# Mutations at the interface of an antibody Fv with the ribonuclease P protein

The target was the protein component of bacterial ribonuclease P, the enzyme that trims the 5′ ends of precursor tRNAs. The site comprised a stretch of β-sheet and its neighboring helices and loops. All structures and binding effects were predicted by computation, without experimental measurement.

Target sequence: MSEALKKTSRLLEKADYEHVFKKGLRHHGKYFLVIVCPNELETARVGVVVSRKVSPRAVVRNQIKRQIRESFRRKKNLLKGLDFVVVAKNAAAGIDRLTLRSSLESYWRKNSDNVY

Starting Fv: VH: EVQLQESGPSLVKPSQTLSLTCSVTGDDMEFIEFSWIRKFPGNKLEYMGYINSLGKTFYHPSLKSRISITRDTSKNQHYLQLSSVTTEDTATYYCANRTLDYWGEGTLVTVSA VL: DIVLTQSPATLSVTPGDSVSLSCRASQSVKKYLHWYQQKSHESPRLLIKYASMRDSGIPSRFSGSGSGTDFTLSINSVETEDFGMYFCQQSYDLPLTFGGGTKLEIK

The predicted pose of the binder on its target:
């Protein structure tokens, strides 16, 4: 429970993903495309996209998804009012967990209300 | 630190084509979506257009017949071409990422006979 | 095109003063309004995104508010490094457009 990202902090609807893709600010990195858009909620939400092009192996894709959700969960109280979509790039499949986490944390920091 | 740097001629004659290059250097952030913006004398900013992740472009309607934005992601570069320039194209030209949160230093281009 | 009208065109203040800069859109841009600072001989620097969110590294004396058509950038206790031009920019609709700017200058 406390280690998993709650449903209220996930983008669940196709329409919400489409809205973020259409209107959001895009930040491209080596490993992720991160898109951010305001919502009208008291919470932060994240949608995660890891396609088979990143890896044909579900274990690898799920590991990447877990890293995205875990890093978001740790920062979500600083990101209230925002919807995110994180799209993994092919390079994310071959990279260690610490490097992936560092990349994601730089995106969360960029969109935080607090100075880092 | 991400850095964007414009390069190209500072003086262009009327009716010629203005060609600028934007080079991206710095940390491990990758830029594949780019915008060009210009600032006229008198501090007026004009958004010229972008290229998105799929290679599709948007151009300001007033420039659409004269502008081309392209990129080479293997070189971390993007390019602006503006044909048939006049003295009204004199401006400082900036490159940026698509979301306009990283800007180059800008380069003044004067169009004069 | 969505026209952004900034007022006043110039603000003359003493360091330590608090100021507000206005940006009005010709039609609703919801929260898709951003603020930039540009000092002499520098490129624009993003200050506030989505009306009220400070970009990374922006001092807390900068704040933004508004939605729809009326937006405000506030600077609490202006510092000497704050003098320069301030622009609003909308990302609601294409083409992206900028306001005419407000010059913040020392009195």
């Amino acid at each position: 429970m406390s280690e998993a990202l709650k449903k209220t902090s996930r983008l669940l609807e196709k329409a919400d993903y489409e809205h973020v893709f259409k209107k959001g600010l895009r930040h491209h990195g080596k490993y992720f495309l991160v898109i951010v858009c305001p919502n009208e909620l008291e919470t932060a939400r994240v949608g995660v996209v890891v396609s088979r092009k990143v890896s044909p192996r579900a274990v690898v894709r799920n590991q990447i998804k877990r890293q995205i959700r875990e890093s978001f969960r740790r920062k979500k109280n600083l990101l209230k009012g925002l919807d995110f979509v994180v799209v993994a790039k092919n390079a994310a499949a071959g990279i260690d967990r610490l490097t992936l986490r560092s990349s994601l944390e730089s995106y969360w920091r960029k969109n935080s209300d607090n100075v880092y | 630190e991400v850095q964007l740097q414009e390069s190209g001629p500072s003086l262009v004659k009327p009716s010629q084509t203005l060609s600028l290059t934007c080079s991206v250097t710095g940390d491990d952030m990758e830029f594949i979506e780019f915008s060009w913006i210009r600032k006229f004398p008198g501090n007026k900013l004009e958004y010229m257009g972008y290229i998105n992740s799929l290679g599709k472009t948007f151009y300001h309607p007033s420039l659409k017949s004269r502008i081309s934005i392209t990129r080479d992601t293997s070189k971390n570069q993007h390019y602006l071409q503006l044909s048939s320039v006049t003295t009204e194209d004199t401006a400082t030209y900036y490159c940026a990422n698509r979301t306009l949160d990283y800007w180059g230093e800008g380069t003044l281009v004067t169009v004069s006979a | 095109d969505i026209v952004l009208t900034q007022s006043p065109a110039t603000l003359s203040v003493t360091p330590g003063d608090s100021v507000s800069l206005s940006c009005r859109a010709s039609q609703s841009v919801k929260k898709y309004l951003h603020w930039y600072q540009q000092k002499s001989h520098e490129s624009p620097r993003l200050l506030i995104k989505y009306a009220s969110m400070r970009d990374s590294g922006i001092p807390s004396r900068f704040s933004g508010s508004g939605s729809g058509t009326d937006f405000t950038l506030s600077i609490n206790s202006v510092e000497t490094e704050d003098f320069g031009m301030y622009f609003c920019q909308q990302s609601y609709d294409l083409p992206l457009t900028f306001g005419g700017g407000t010059k913040l200058e020392i009195k």

Binder residues are marked HC (heavy chain) or LC (light chain), and unmarked residues belong to the target. Numbering is sequential along each chain and follows no antibody scheme. Each mutant was built on and compared with the template, the best design up to that point.

## The HC loops and the LC tyrosines

HC Glu30Gln/Phe31Tyr was predicted to stabilize the complex and became the template. Neither original CDR1 residue had made a steady contact. HC Gln30 made none either, but HC Tyr31 packed on Lys89, and LC Tyr32 gained packing on Pro38. An aromatic ring suits the aliphatic stem of a lysine, although this mutant could not assign the gain to either mutation.

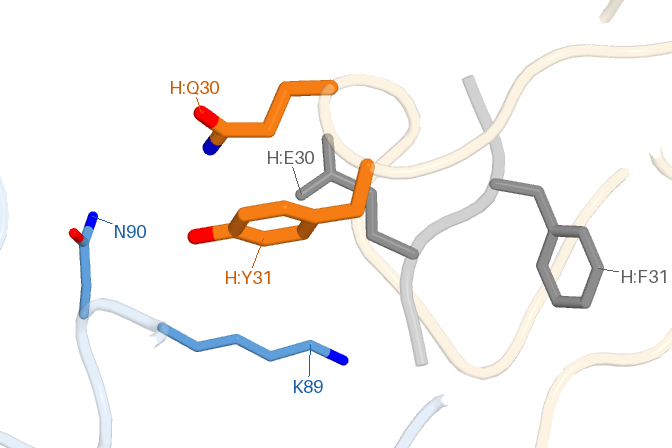
HC Glu30Gln/Phe31Tyr near Lys89 and Asn90, with the old binder laid onto the new pose and, as in all close-ups, old side chains gray, new ones orange and target residues blue. Dashes in these pictures mark polar contacts in a single prediction; the discussion ignores those that don't recur across predictions.

HC Thr99Arg/LC Tyr92Phe was strongly disfavored by the calculation, and no reliable pose emerged. HC Thr99 had packed on Leu25, where a long, charged arginine might fit poorly. LC Tyr92 had bonded to Lys23 through its backbone, which phenylalanine shares, but neither mutation was tested alone.

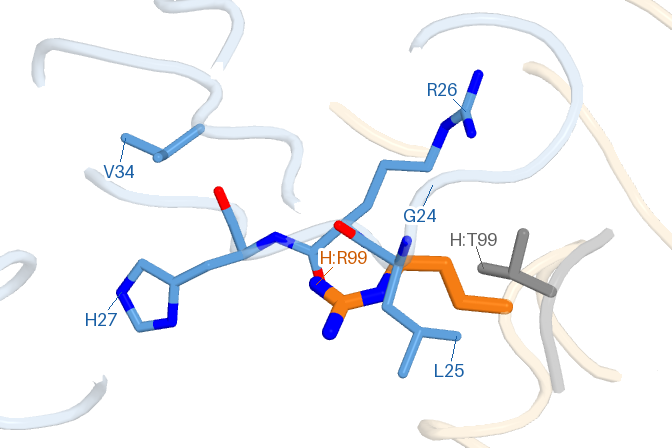
HC Thr99Arg laid onto the template's pose, near Leu25, Arg26 and His27.

With HC Arg98Lys/LC Tyr32Ser, predicted binding was greatly reduced and the pose was again uncertain. Lysine kept the positive charge that HC Arg98 had held near Arg26. Serine removed a side chain that had hydrogen-bonded to His19 and packed on Lys23 and Pro38, a plausible but unproven source of the loss.

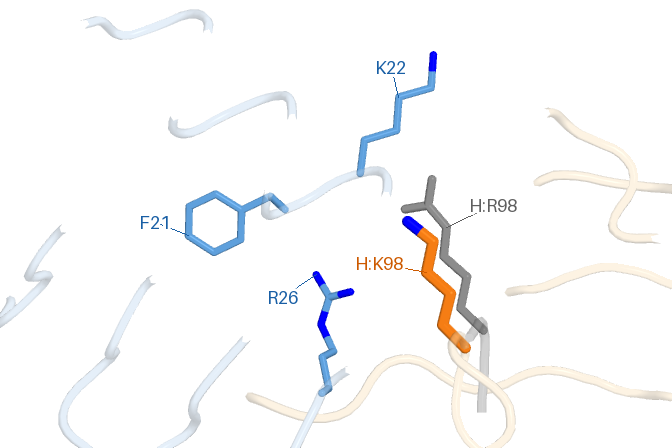
HC Arg98Lys near Phe21, Lys22 and Arg26.

HC Ile32Val was predicted to destabilize the complex. Both side chains packed on His28, and LC Lys49 even gained a hydrogen bond to Asn111, so the contacts did not explain the decline.

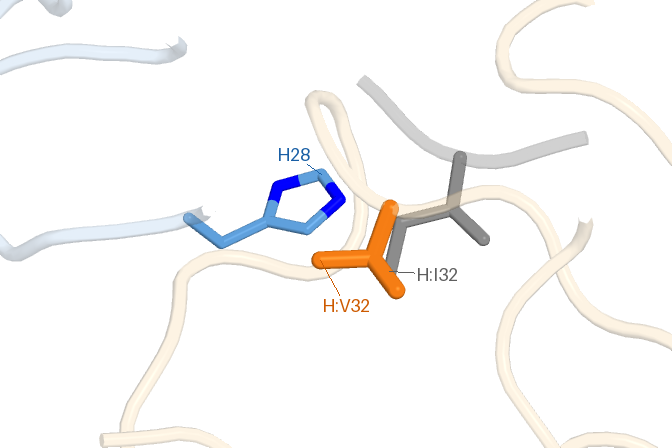
HC Ile32Val beside His28.

HC Leu54Phe left predicted binding essentially unchanged and was not retained. Neither side chain at this CDR2 position made steady contact with the target.

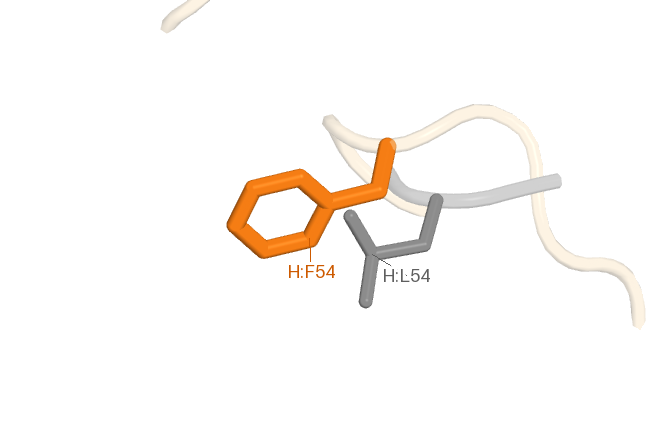
HC Leu54Phe, with no target residue close enough to be drawn.

## LC CDR2 and its surroundings

The calculation disfavored LC Arg54Tyr. The backbone of the arginine had hydrogen-bonded to Asn114, whereas the tyrosine only packed on that residue. The ring may have shifted the loop enough to break the bond.

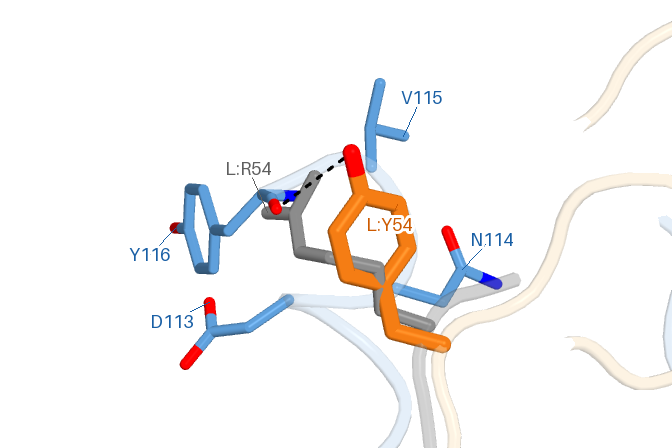
LC Arg54Tyr beside Asp113, Asn114, Val115 and Tyr116.

LC Ser52Asp was about neutral in the calculation, so the template stood. The serine had only grazed Asn114, and the aspartate formed a backbone hydrogen bond to Tyr116. A bond to this terminal, possibly mobile residue apparently added little.

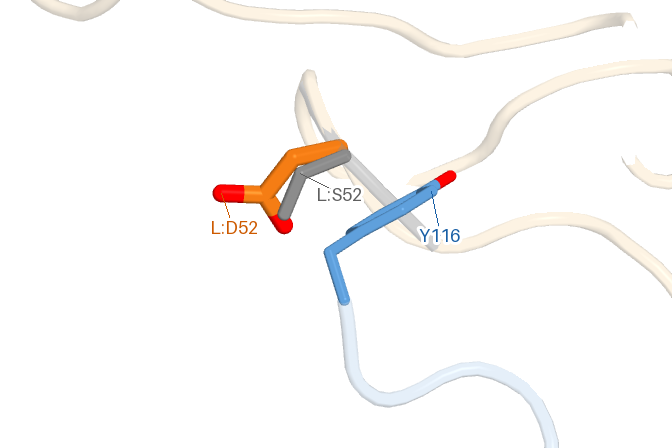
LC Ser52Asp beside Tyr116.

Predicted binding was also little changed by HC Ile32Phe/LC Ser52Gln, which was set aside. The phenylalanine packed on His28 as isoleucine had, and the glutamine rested against Tyr116. Both larger side chains seemed to be accommodated, although opposing effects could have cancelled.

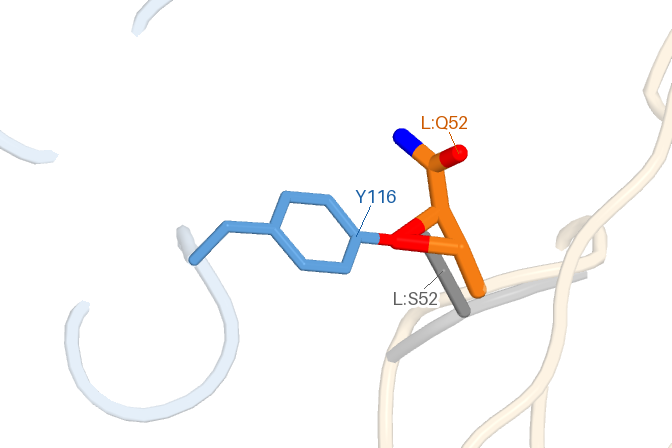
LC Ser52Gln beside Tyr116.

HC Ile32Val/LC Arg54Lys reduced predicted binding. The packing on His28 and the backbone bond to Asn114 both survived, and LC Tyr32 gained contact with Cys37. Since the valine alone had been disfavored on this template, the lysine was not necessarily responsible.

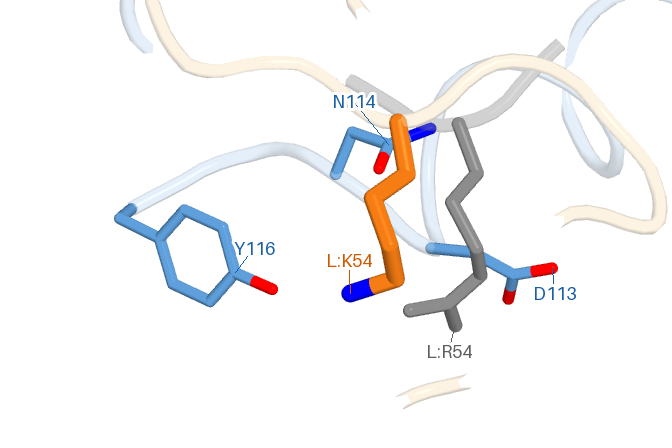
LC Arg54Lys near Asp113, Asn114 and Tyr116.

LC Tyr50Lys/Tyr92Ser was predicted to destabilize the complex severely, leaving no dependable pose. LC Tyr50 had hydrogen-bonded to the backbone of Lys23, Leu25 and Val36 while packing on Leu25, Cys37 and Pro38. A flexible, charged lysine would be a poor substitute on this largely nonpolar patch. However, LC Tyr92, whose backbone had bonded to Lys23, was replaced at the same time and may have contributed.

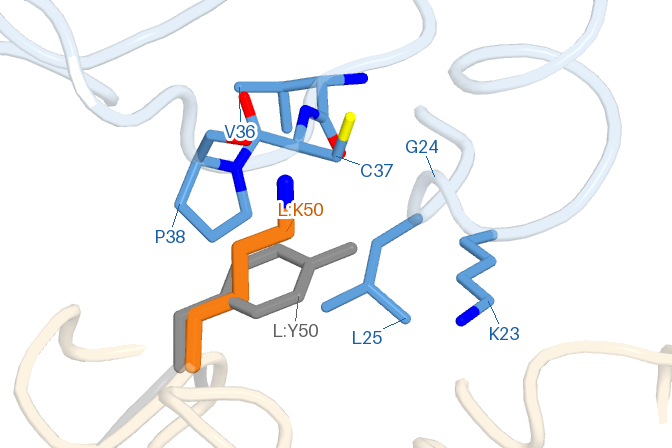
LC Tyr50Lys laid onto the template's pose, near Lys23, Leu25, Val36, Cys37 and Pro38.

HC Ile32Gln/LC Arg54Ala was heavily disfavored by the calculation and could not be placed with confidence. It made the side chain facing His28 polar and truncated the residue whose backbone had bonded to Asn114. Either change might have unsettled its loop.

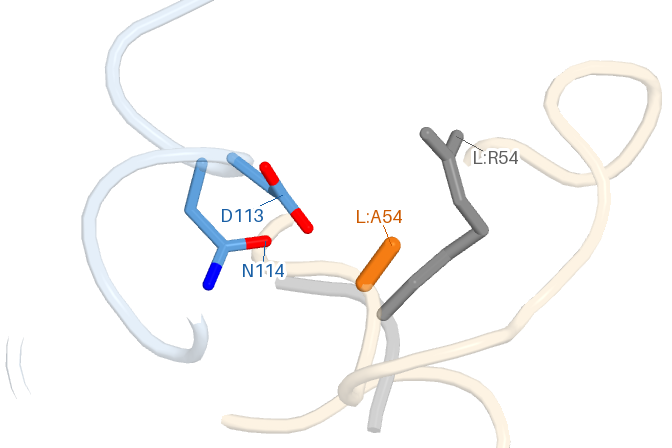
LC Arg54Ala near Asp113 and Asn114.

## HC CDR3 and the CDR1 edge

HC Asp101Gln improved predicted binding and was carried into the template. Like the aspartate, the glutamine packed on Leu25 and hydrogen-bonded to the backbone of Arg26. As the contacts were the same, the gain may have come from the lower cost of burying a neutral amide beside a leucine.

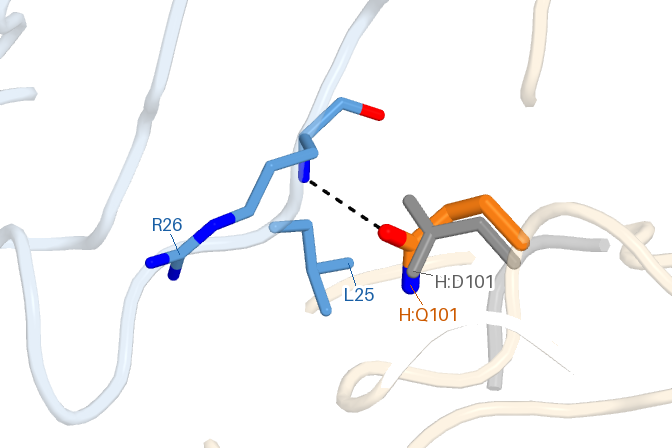
HC Asp101Gln beside Leu25 and Arg26.

The reversion HC Gln30Glu was disfavored by the calculation. Glutamine had lightly touched Lys53 and Asn90, whereas glutamate brushed only Lys53, and HC Tyr31 lost its hydrogen bond to the Asn90 backbone. This suggested that the position acted through the placement of its neighbor.

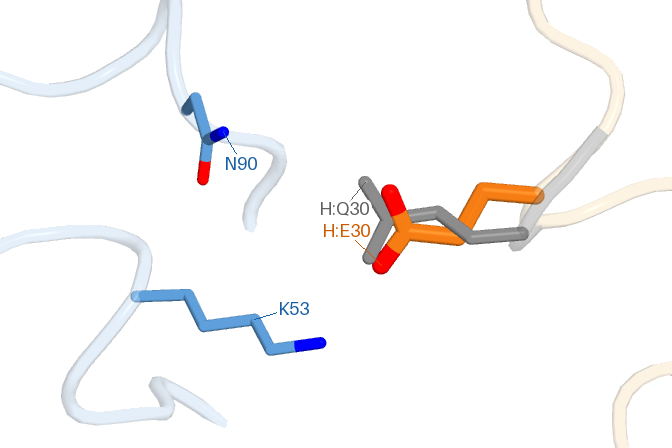
HC Gln30Glu near Lys53 and Asn90.

HC Gln30Glu/Ile32Val was likewise predicted to destabilize the complex. Neither new residue kept a steady contact. HC Val2 lost its packing on His28, while HC Asp27 lost its hydrogen bond to His28 and its salt bridge with Lys89, as though this edge of the binder had loosened.

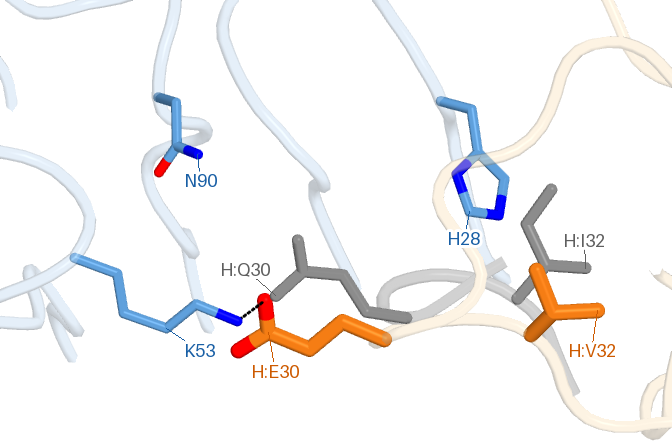
HC Gln30Glu/Ile32Val near His28, Lys53 and Asn90.

HC Ile32Val/Ser53Leu was favored by the calculation and became the template. The valine made only slight contact with His28, where isoleucine had packed, and neither serine nor leucine engaged the target, so the contacts offered no explanation. Given the earlier results with valine, the leucine may have helped by shaping the loops, but it was never tested alone.

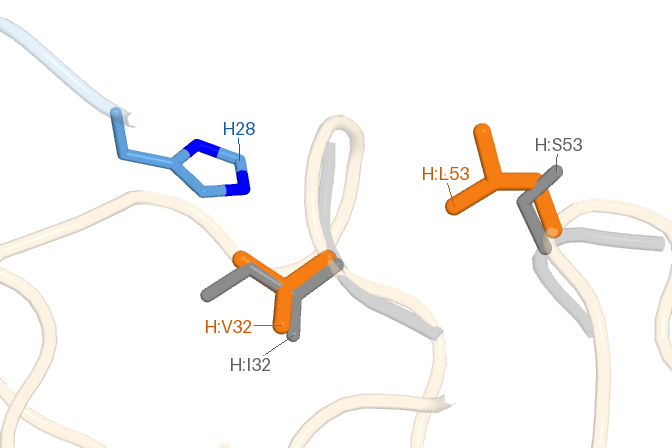
HC Ile32Val/Ser53Leu, shown with His28.

On this template, HC Gln30Glu sharply reduced predicted binding. In place of the glutamine's light contacts with Lys53 and Asn90, glutamate formed a salt bridge with Lys53, and HC Thr99 gained packing on Leu25. However, hydrogen bonds from HC Tyr31 to Asn90 and from HC Tyr102 to the His28 backbone were lost, as was LC Tyr32 packing on Cys37. A probably exposed ion pair seemed poor compensation for these losses.

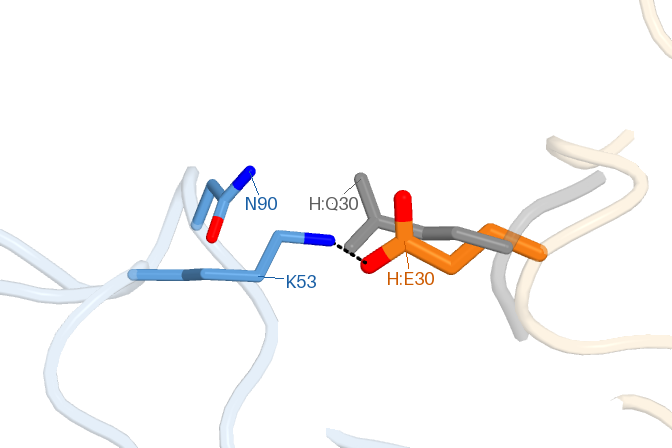
HC Gln30Glu near Lys53 and Asn90.

## The surface from Phe21 to Arg26

HC Gly55Glu/Arg98Leu was predicted to destabilize the complex. HC position 55 stayed clear of the target. Despite lying near the like-charged Arg26, HC Arg98 had hydrogen-bonded to the backbone of Phe21 and Lys22, whereas leucine only skimmed Phe21 and Arg26. HC Tyr102 exchanged its bond to the His28 backbone for one to the side chain, and packing on Leu25 and Cys37 was rearranged. The arginine's bonds may have outweighed the repulsion, although a cost from replacing the glycine could not be excluded.

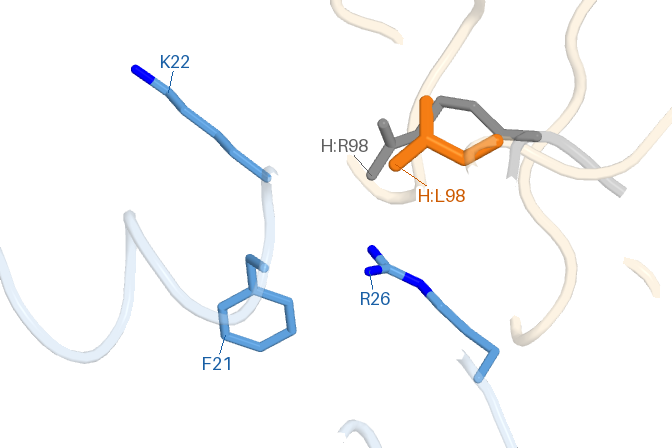
HC Arg98Leu near Phe21, Lys22 and Arg26.

Predicted binding fell with HC Met29Val/LC Ser91Ala. HC position 29 made no steady contact in either form, and alanine lost the serine's marginal contact with Lys23. HC Thr99 gained packing on Leu25, but the bonds from HC Tyr31 to Asn90 and from HC Tyr102 to the His28 backbone disappeared, along with LC Tyr32 packing on Cys37. The effect therefore appeared to be indirect.

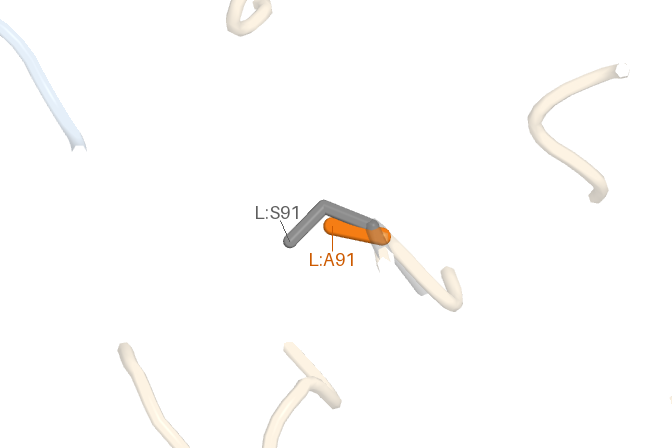
LC Ser91Ala, with no target residue close enough to be drawn.

## The interface as a whole

The best design carried HC Glu30Gln/Phe31Tyr/Ile32Val/Ser53Leu/Asp101Gln and an unchanged LC. Its interface was modelled with confidence, and its predicted binding was greatly improved over that of the starting Fv.

Final Fv: VH: EVQLQESGPSLVKPSQTLSLTCSVTGDDMQYVEFSWIRKFPGNKLEYMGYINLLGKTFYHPSLKSRISITRDTSKNQHYLQLSSVTTEDTATYYCANRTLQYWGEGTLVTVSA VL: DIVLTQSPATLSVTPGDSVSLSCRASQSVKKYLHWYQQKSHESPRLLIKYASMRDSGIPSRFSGSGSGTDFTLSINSVETEDFGMYFCQQSYDLPLTFGGGTKLEIK

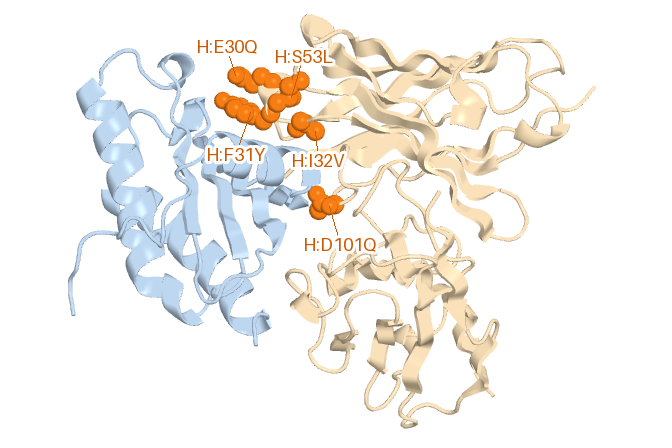
The final complex, with the target pale blue, the binder pale orange and side chains that differ from the start shown as orange spheres.

Overall, the predictions favored aromatic side chains able to both pack and hydrogen-bond. LC Tyr32 and LC Tyr50 together covered Leu25, Cys37 and Pro38, HC Tyr102 engaged His28, and HC Tyr31 met Lys89 and Asn90. Exposed target backbone was served by hydrogen-bonding side chains: HC Arg98 at Phe21 and Lys22, and neutral HC Gln101 at Arg26. Around this core, the backbones of LC Tyr92 and LC Arg54 bonded to Lys23 and Asn114, and LC Met53 packed on Leu82 and Val115. Salt bridges joined HC Asp27 to Lys89, HC Glu33 to Arg26 and LC Lys30 to Glu40, although these were never mutated.

The calculation preferred glutamine to an acidic residue at HC positions 30 and 101, even where glutamate could pair with Lys53. It also argued against tyrosine at LC position 54 and, on the evidence of paired mutations only, against replacing HC Arg98, HC Thr99 or LC Tyr32, Tyr50 and Tyr92. Little was gained at HC position 54 or LC position 52, and valine at HC position 32 was favored only alongside HC Leu53. The predictions thus favored packing and neutral hydrogen bonds around Leu25, with no peripheral charge added at the expense of existing contacts.